User: The target is a DUF2007 domain-containing protein from Runella, possibly just one domain of it: MEFIEIYSGTWIQCQMAKKLLESVKIKAILKDPNMGSSSTFCRPRGNIKLLVLDSDYESATNIVTKL

The starting binder is an antibody Fv: VH: EVQLQQSGAELVRPGASVKLSCTASGFTFTDSSMHWVKQRPEQGLEWIGRIGISSGTIRYAPKFQDKATITADTSSNTAYLQLSSLTSEDTAVYYCTRGEPYYILRLDYWGQGTTLTVSS VL: DIQMTQTTSSLSASLGDRVTISCRASQDIGNRVNWYQQKPDGTVKLLIYYASQLQSGVPSRFSGSGSGTDYSLTISNLEQEDIATYFCQQARNLLFTFGGGTKVEIK

Modelled complex:
Amino acid sequence: MEFIEIYSGTWIQCQMAKKLLESVKIKAILKDPNMGSSSTFCRPRGNIKLLVLDSDYESATNIVTKL
Amino acid sequence: EVQLQQSGAELVRPGASVKLSCTASGFTFTDSSMHWVKQRPEQGLEWIGRIGISSGTIRYAPKFQDKATITADTSSNTAYLQLSSLTSEDTAVYYCTRGEPYYILRLDYWGQGTTLTVSS
Amino acid sequence: DIQMTQTTSSLSASLGDRVTISCRASQDIGNRVNWYQQKPDGTVKLLIYYASQLQSGVPSRFSGSGSGTDYSLTISNLEQEDIATYFCQQARNLLFTFGGGTKVEIK
């Protein structure tokens, strides 16, 4: 089983999508691609990634597409 | 610099098997997925399958389920595509390509391609 | 399987032209489309992902647009190095499928 990206957005957008997926028992993980880099950006960018297991990809995609 | 170096051209007879290789450099191999894509002039590009290097997860397109075997060797940063029971339909250029680290939905670096010719 | 159709197999344009390449999916793919460039020597590069996101290192004259089933790749100022075949690819599901390609030539 392998985690893959299904959605990218702001932290708030990804948290909302994550809660929706969890409400239907789909495990979801948030990742910040810039985690582990020394960044002092003054303006946050919407690049937070929402990941699910590859076996959940199609069902998760159907759910987040309705947002 | 990210590079995917593929093995050289192959000329093989029908019924044989062949194993193509793809050696990665310039990135953390275990953070990636490696994909294989077939290209024939009349058929365009066909996704064969992938291997998630760290997870060991392997997935195939249904058309290739009984034709292709995808493996990898983390000690040599090399992915492999084995094709069995070769026919003229297997004559093609085969690409290895990287699923971007953490995001397998886009294929961001491609090898140079390996030409396979199956001829009686 | 989701079919990806590029009805234009080749096109000719002049240097400096704006070129638009179309791609249609057999179902709504929710912007889950990527665009690739294959040079005559076989070199393949990712240009655009998620319908409109420019891949790092790709010139800004490339852009992507569309929604639902209809998507486009645009080259705003055609250059000699843009002579290539362009493929769309869907990632709406994990059985990736590609369009048939559109070859761009200089007339």
């Amino acid at each position: 089983m392998e985690f893959i990206e299904i959605y990218s957005g702001t932290w708030i957008q990804c948290q909302m999508a994550k809660k929706l997926l969890e409400s239907v028992k789909i495990k979801a993980i948030l990742k910040d691609p810039n985690m582990g880099s020394s960044s002092t950006f003054c303006r946050p960018r919407g690049n937070i990634k929402l990941l699910v297991l590859d076996s959940d990809y199609e069902s998760a995609t159907n759910i987040v597409t309705k947002l | 610099e990210v590079q995917l170096q593929q093995s050289g051209a192959e000329l093989v007879r029908p019924g044989a098997s062949v194993k193509l290789s793809c050696t990665a450099s310039g990135f953390t191999f275990t953070d990636s997925s490696m994909h294989w894509v077939k290209q024939r002039p009349e058929q365009g590009l066909e996704w064969i399958g992938r291997i998630g290097i760290s997870s060991g997860t392997i997935r195939y397109a249904p058309k290739f389920q009984d034709k292709a075997t995808i493996t990898a060797d983390t000690s040599s940063n090399t992915a492999y595509l084995q094709l069995s029971s070769l026919t003229s339909e297997d004559t093609a250029v085969y690409y290895c390509t990287r699923g971007e680290p953490y995001y397998i939905l886009r294929l961001d670096y491609w090898g140079q391609g390996t030409t396979l010719t199956v001829s009686s | 399987d989701i079919q990806m159709t590029q009805t234009t197999s080749s096109l000719s344009a002049s240097l400096g032209d704006r070129v638009t390449i179309s791609c249609r999916a057999s179902q709504d793919i929710g912007n889950r489309v990527n665009w690739y460039q294959q040079k005559p020597d076989g070199t393949v590069k990712l240009l655009i992902y998620y319908a409109s996101q420019l891949q790092s290192g790709v010139p800004s004259r490339f852009s992507g647009s569309g929604s639902g089933t209809d998507y486009s790749l645009t080259i705003s100022n055609l250059e000699q190095e843009d002579i290539a075949t362009y493929f769309c690819q869907q990632a709406r599901n994990l059985l990736f499928t590609f369009g048939g390609g559109t070859k761009v030539e200089i007339k």

How does it sit?

Expert: Every structure and outcome here is a computed prediction, not a laboratory measurement. Numbering runs sequentially along each chain.

Heavy-chain R50 forms salt bridges with target E2 and D54, and heavy-chain R59 with D54. CDR-H3 lies against the target's strands at I4, E5 and K49 and reaches Y57. The light-chain loops cover a helical face bearing target Y57, E58, T61 and N62.

User: The first round pairs heavy-chain S33D with light-chain L94F. Is predicted binding stronger or weaker?

Expert: Much weaker, so the starting design remains the current lead. L94, in CDR-L3, nestles against target I4, D54 and Y57, while S33, in CDR-H1, grazes target E2. The variant has no reliable pose. Aspartate may repel E2, or phenylalanine may crowd the leucine's site; the pair cannot separate these possibilities.

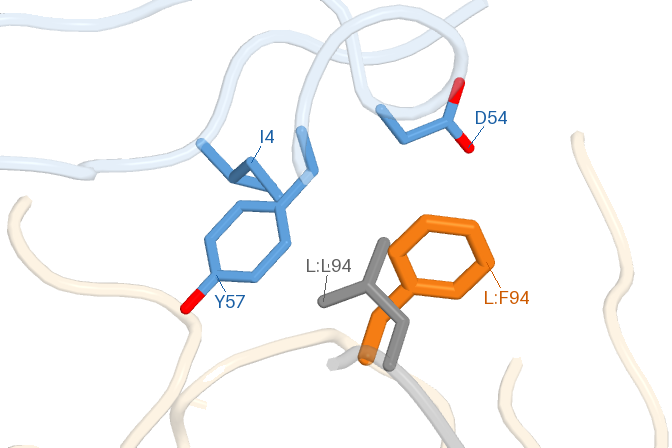
Light-chain L94F overlaid on the earlier pose near target I4, D54 and Y57, with the old side chain gray, the new orange and target residues blue. Throughout, dashed lines are the polar contacts of just the one model drawn; the text goes by what most predictions agree on, which may be fewer bonds.

User: Tighter or looser in the model after light-chain N93T?

Expert: Tighter, and this becomes the current lead. Both residues rest against target E58, so the contacts don't explain the gain. Threonine's branched side chain might steady CDR-L3.

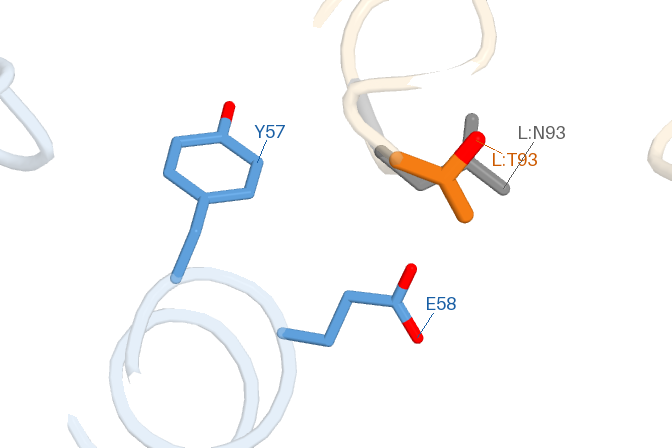
Light-chain N93T beside target Y57 and E58.

User: Up, down or flat: where do heavy-chain L105G and light-chain R32S send predicted binding?

Expert: Far down, and neither is kept. L105, in CDR-H3, leans on target Y57. R32, in CDR-L1, hydrogen-bonds to the target's I6 backbone and lies against T61. No dependable pose emerges afterward. Both replacements shorten a contacting side chain, and either could be responsible.

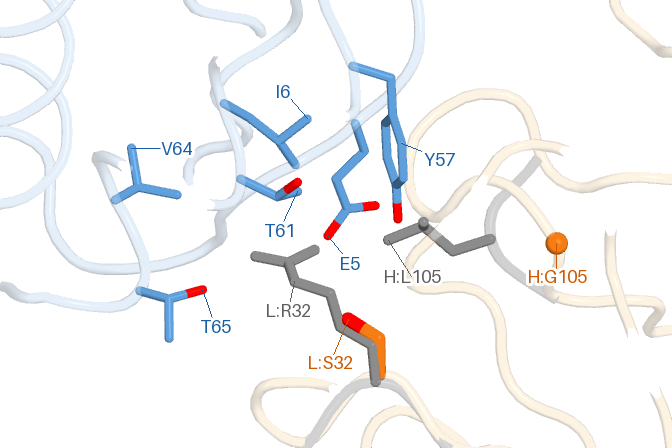
Light-chain R32S and heavy-chain L105G overlaid on the earlier pose near target I6, Y57 and T61.

User: Is it true that light-chain R32H alone leaves predicted binding unaffected?

Expert: No, it drops sharply, and R32 stays. The model cannot place this variant with confidence. Histidine, like serine, is shorter than arginine and mostly uncharged, so it probably cannot reach the target's I6 backbone while covering T61.

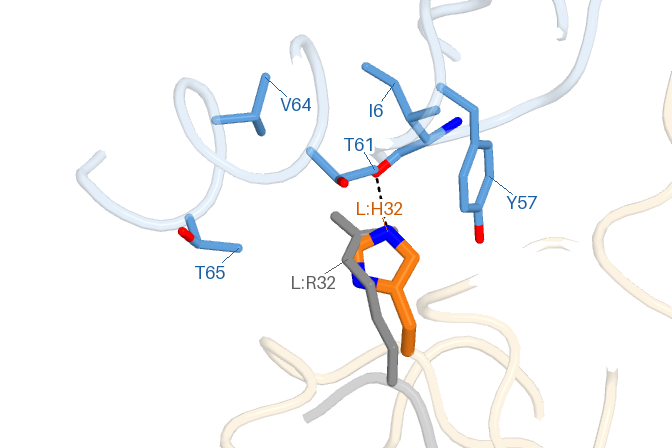
Light-chain R32H near target I6, Y57 and T61.

User: Does combining heavy-chain Y103T with light-chain A91F lose or gain predicted affinity?

Expert: It gains, and both join the current lead. Y103, in CDR-H3, lies against target E5 and K49, whereas threonine only brushes E5. Light-chain position 91 keeps its backbone hydrogen bond to target Y57. A small polar residue may suit the charged patch, or phenylalanine may brace the loops, but the contacts settle neither idea.

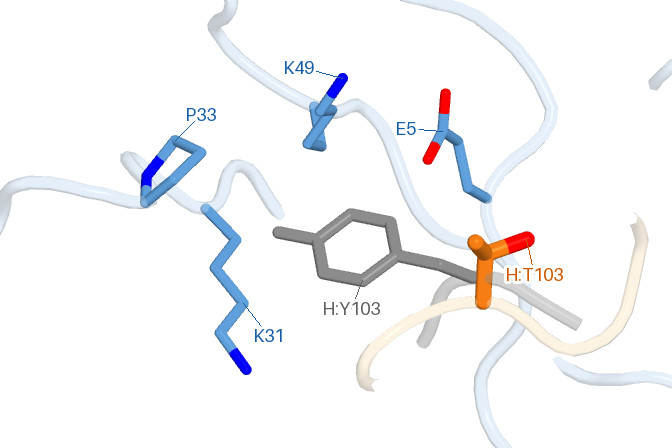
Heavy-chain Y103T near target E5, K31 and K49.

User: Do heavy-chain R59I and light-chain L94T compromise modelled binding?

Expert: Yes, severely, and the current lead stands. No convincing pose remains. Isoleucine cannot reproduce the salt bridge from R59, in CDR-H2, to target D54, and threonine offers less nonpolar surface than L94 for target I4 and Y57. Either loss could matter.

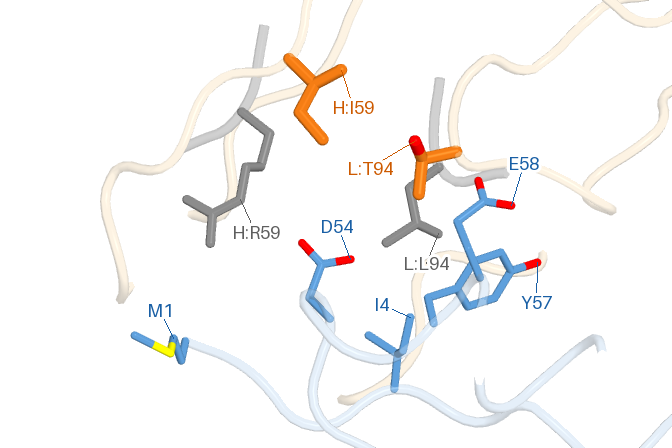
Light-chain L94T and heavy-chain R59I near target I4, D54 and Y57.

User: Is light-chain T93V predicted to bind more strongly or more weakly?

Expert: Neither; it is about equal, so T93 stays. Valine meets target E58 just as threonine does. Their similar shapes suggest that a compact, branched side chain matters more here than the hydroxyl.

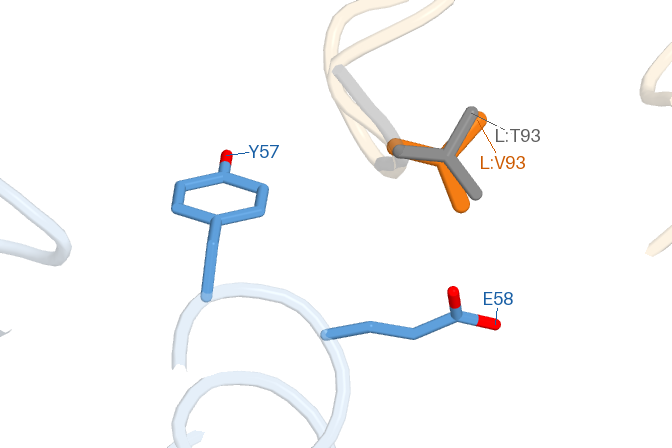
Light-chain T93V beside target Y57 and E58.

User: Is the computed binding tighter or looser with heavy-chain I104Y and light-chain L94D?

Expert: Far looser, and both are dropped. I104 and L94 each contact target I4, and the variant yields no trustworthy pose. Aspartate would put negative charge beside target D54, while tyrosine may be too bulky. Bigger, polar and charged replacements for L94 have now all accompanied steep predicted losses, though never in isolation.

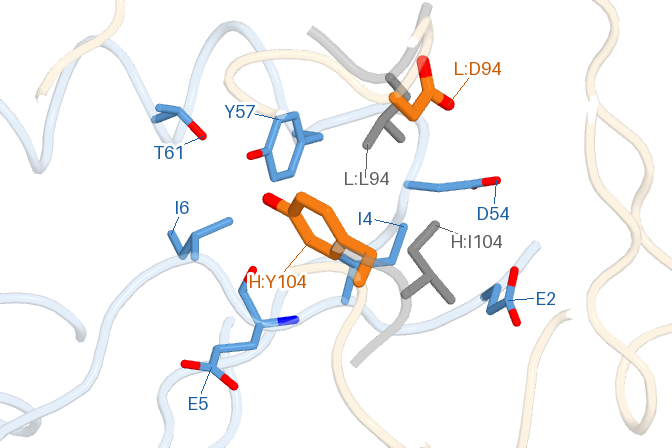
Heavy-chain I104Y and light-chain L94D overlaid on the earlier pose near target I4, D54 and Y57.

User: Does heavy-chain P101R move predicted binding up, down or not at all?

Expert: Up, and it is carried forward. Neither residue at this CDR-H3 position touches the target consistently, although heavy-chain T57 now settles against target M1. The effect seems indirect, perhaps because removing proline lets the loop adjust.

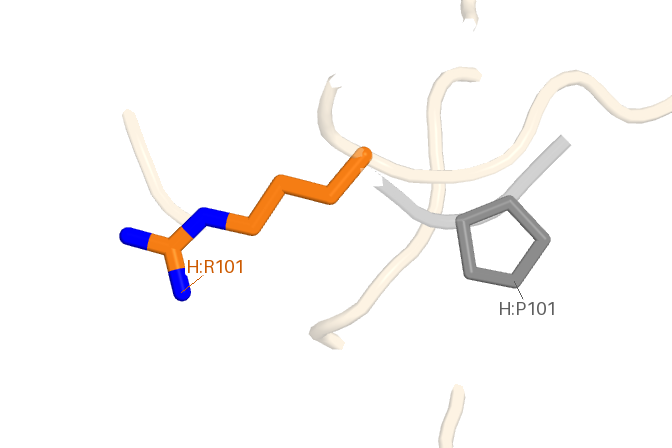
Heavy-chain P101R, with the old binder overlaid on the new pose and no target residue near enough to draw.

User: Would heavy-chain L105T with light-chain G30I leave modelled binding unaffected?

Expert: No, it rises, and the pair enters the current lead. T105 only skims target Y57, but I30, in CDR-L1, reaches target T65, where glycine had no stable contact. Heavy-chain T103 gains hydrogen bonds to target E5 and K49. Meanwhile light-chain R32 loses a hydrogen bond to target Y57, and light-chain R92 leaves target T61. The new contacts plausibly outweigh the losses, but neither replacement can take sole credit.

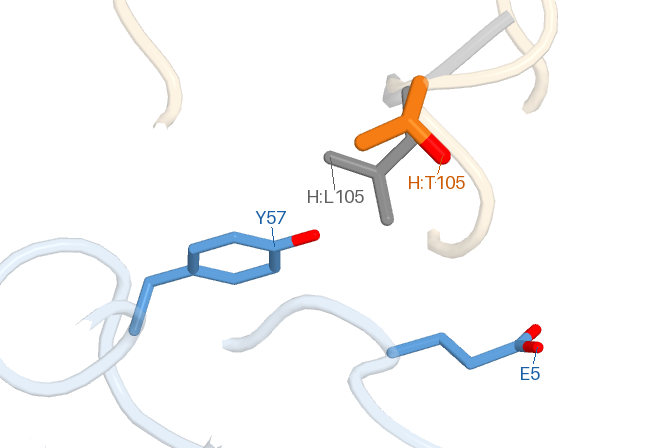
Heavy-chain L105T near target E5 and Y57.

User: Does heavy-chain T57V lose or gain affinity in the prediction?

Expert: Neither, so T57 is retained. Valine preserves this CDR-H2 position's packing against target M1 and E2 but gives up the hydrogen bond to the M1 backbone. Heavy-chain S55 picks up packing against E2. The lost bond appears dispensable or compensated.

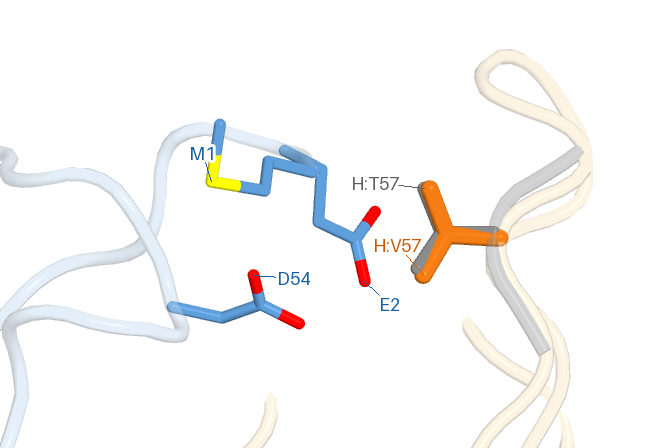
Heavy-chain T57V near target M1, E2 and D54.

User: Do heavy-chain Y102N and I104L compromise predicted binding?

Expert: Yes, and the current lead is unchanged. Y102 pairs backbone to backbone with target E5 and lies against K31 and L51. Asparagine keeps the pairing and the L51 contact, and hydrogen-bonds to K31 and the F3 backbone. L104 still meets target I4.

Elsewhere, heavy-chain S55 and T103 lose hydrogen bonds to target E2 and K49 respectively, and heavy-chain T57 no longer packs against target M1. Losing the aromatic ring or reshaping position 104 may shift the fit, at a cost the new bonds don't repay.

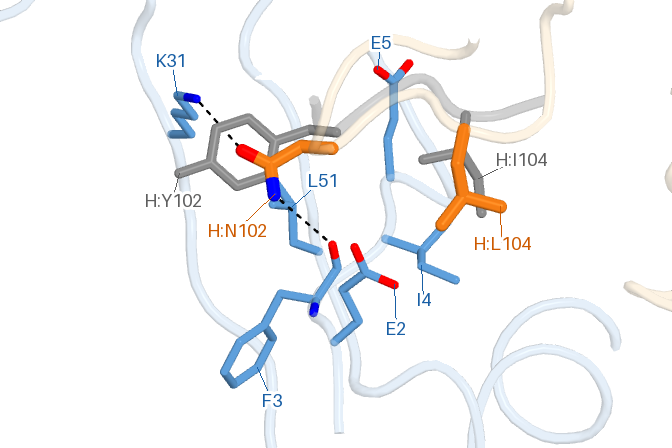
Heavy-chain Y102N and I104L near target F3, I4, E5, K31 and L51.

User: Stronger or weaker predicted binding for light-chain I30L?

Expert: About the same, and I30 remains. Leucine covers target T65 too, suggesting either aliphatic shape serves. Light-chain R32 regains its bond to target Y57, and light-chain R92 contacts target T61 and bonds to the E58 backbone, without a clear net benefit.

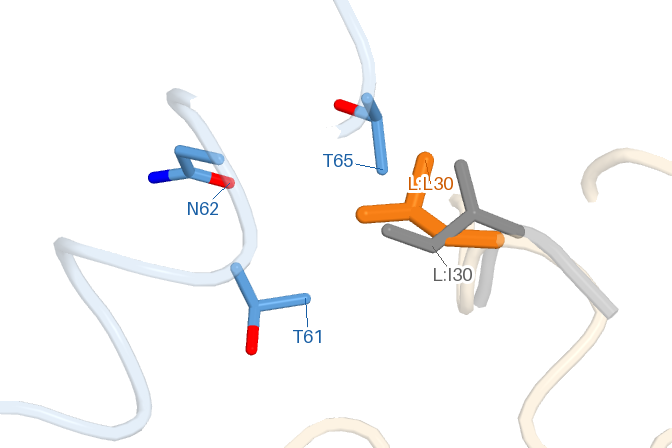
Light-chain I30L near target T61, N62 and T65.

User: Tighter or looser after heavy-chain I58L, according to the model?

Expert: Neither, really, so it isn't adopted. This CDR-H2 position has no lasting target contact with either residue, which fits a conservative replacement having little effect.

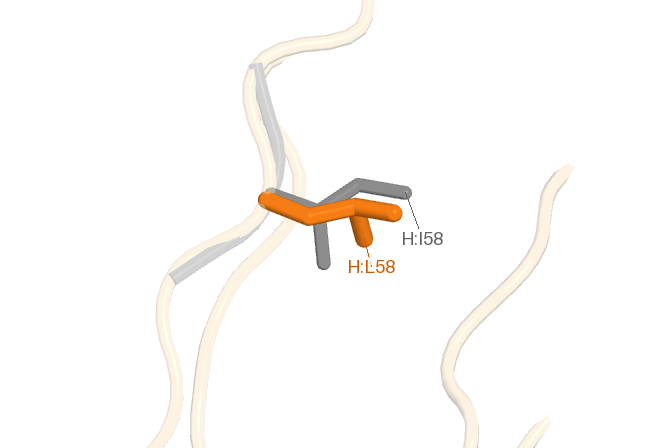
Heavy-chain I58L, with no target residue near enough to draw.

User: Up, down or flat for predicted binding with heavy-chain I104P?

Expert: Flat, and I104 stays. Proline still rests on target I4, and heavy-chain T105 sits more snugly against target Y57. A compact nonpolar ring evidently can stand in for isoleucine.

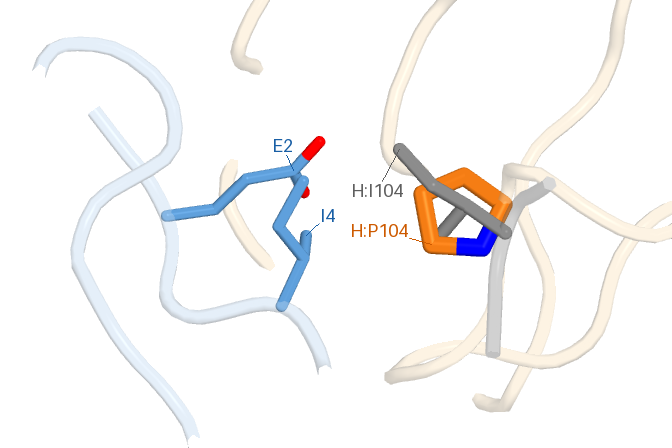
Heavy-chain I104P near target E2 and I4.

User: Which design comes out best overall?

Expert: The one carrying heavy-chain P101R, Y103T and L105T with light-chain G30I, A91F and N93T. It has a confidently modelled interface and is predicted to bind far better than the start.

Its sequence is: VH: EVQLQQSGAELVRPGASVKLSCTASGFTFTDSSMHWVKQRPEQGLEWIGRIGISSGTIRYAPKFQDKATITADTSSNTAYLQLSSLTSEDTAVYYCTRGERYTITRLDYWGQGTTLTVSS VL: DIQMTQTTSSLSASLGDRVTISCRASQDIINRVNWYQQKPDGTVKLLIYYASQLQSGVPSRFSGSGSGTDYSLTISNLEQEDIATYFCQQFRTLLFTFGGGTKVEIK

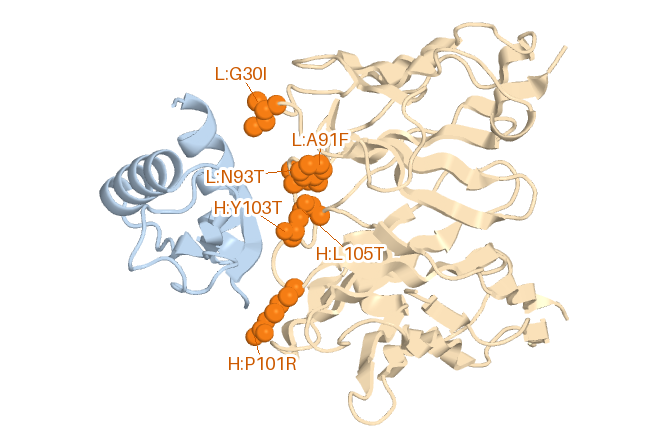
The final complex, with the target pale blue, the binder pale orange and side chains differing from the start as orange spheres.

User: What does this target want from a binder?

Expert: The predictions favor arginine at light-chain 32, reaching the target's I6 backbone and T61; this is the clearest individually tested requirement. They also favor keeping light-chain L94 against target I4, D54 and Y57, and heavy-chain R59 on D54, though that evidence comes from paired replacements. Heavy-chain R50, never varied, also pairs with acidic E2 and D54.

Along the target's strands, the favored arrangement has heavy-chain Y102 over K31 and L51, a small hydrogen-bonding residue at 103 between E5 and K49, and isoleucine or proline at 104 on I4. Arginine is preferred to proline at heavy-chain 101, apparently indirectly. On the helix, the predictions favor threonine or valine at light-chain 93 by E58, isoleucine or leucine at light-chain 30 by T65, and keeping the bond from the light-chain 91 backbone to Y57.

They argue against shortening light-chain R32 and, more tentatively, against placing acids near target E2 or D54, crowding target I4 with aromatics, or trading the ring of heavy-chain Y102 for extra hydrogen bonds.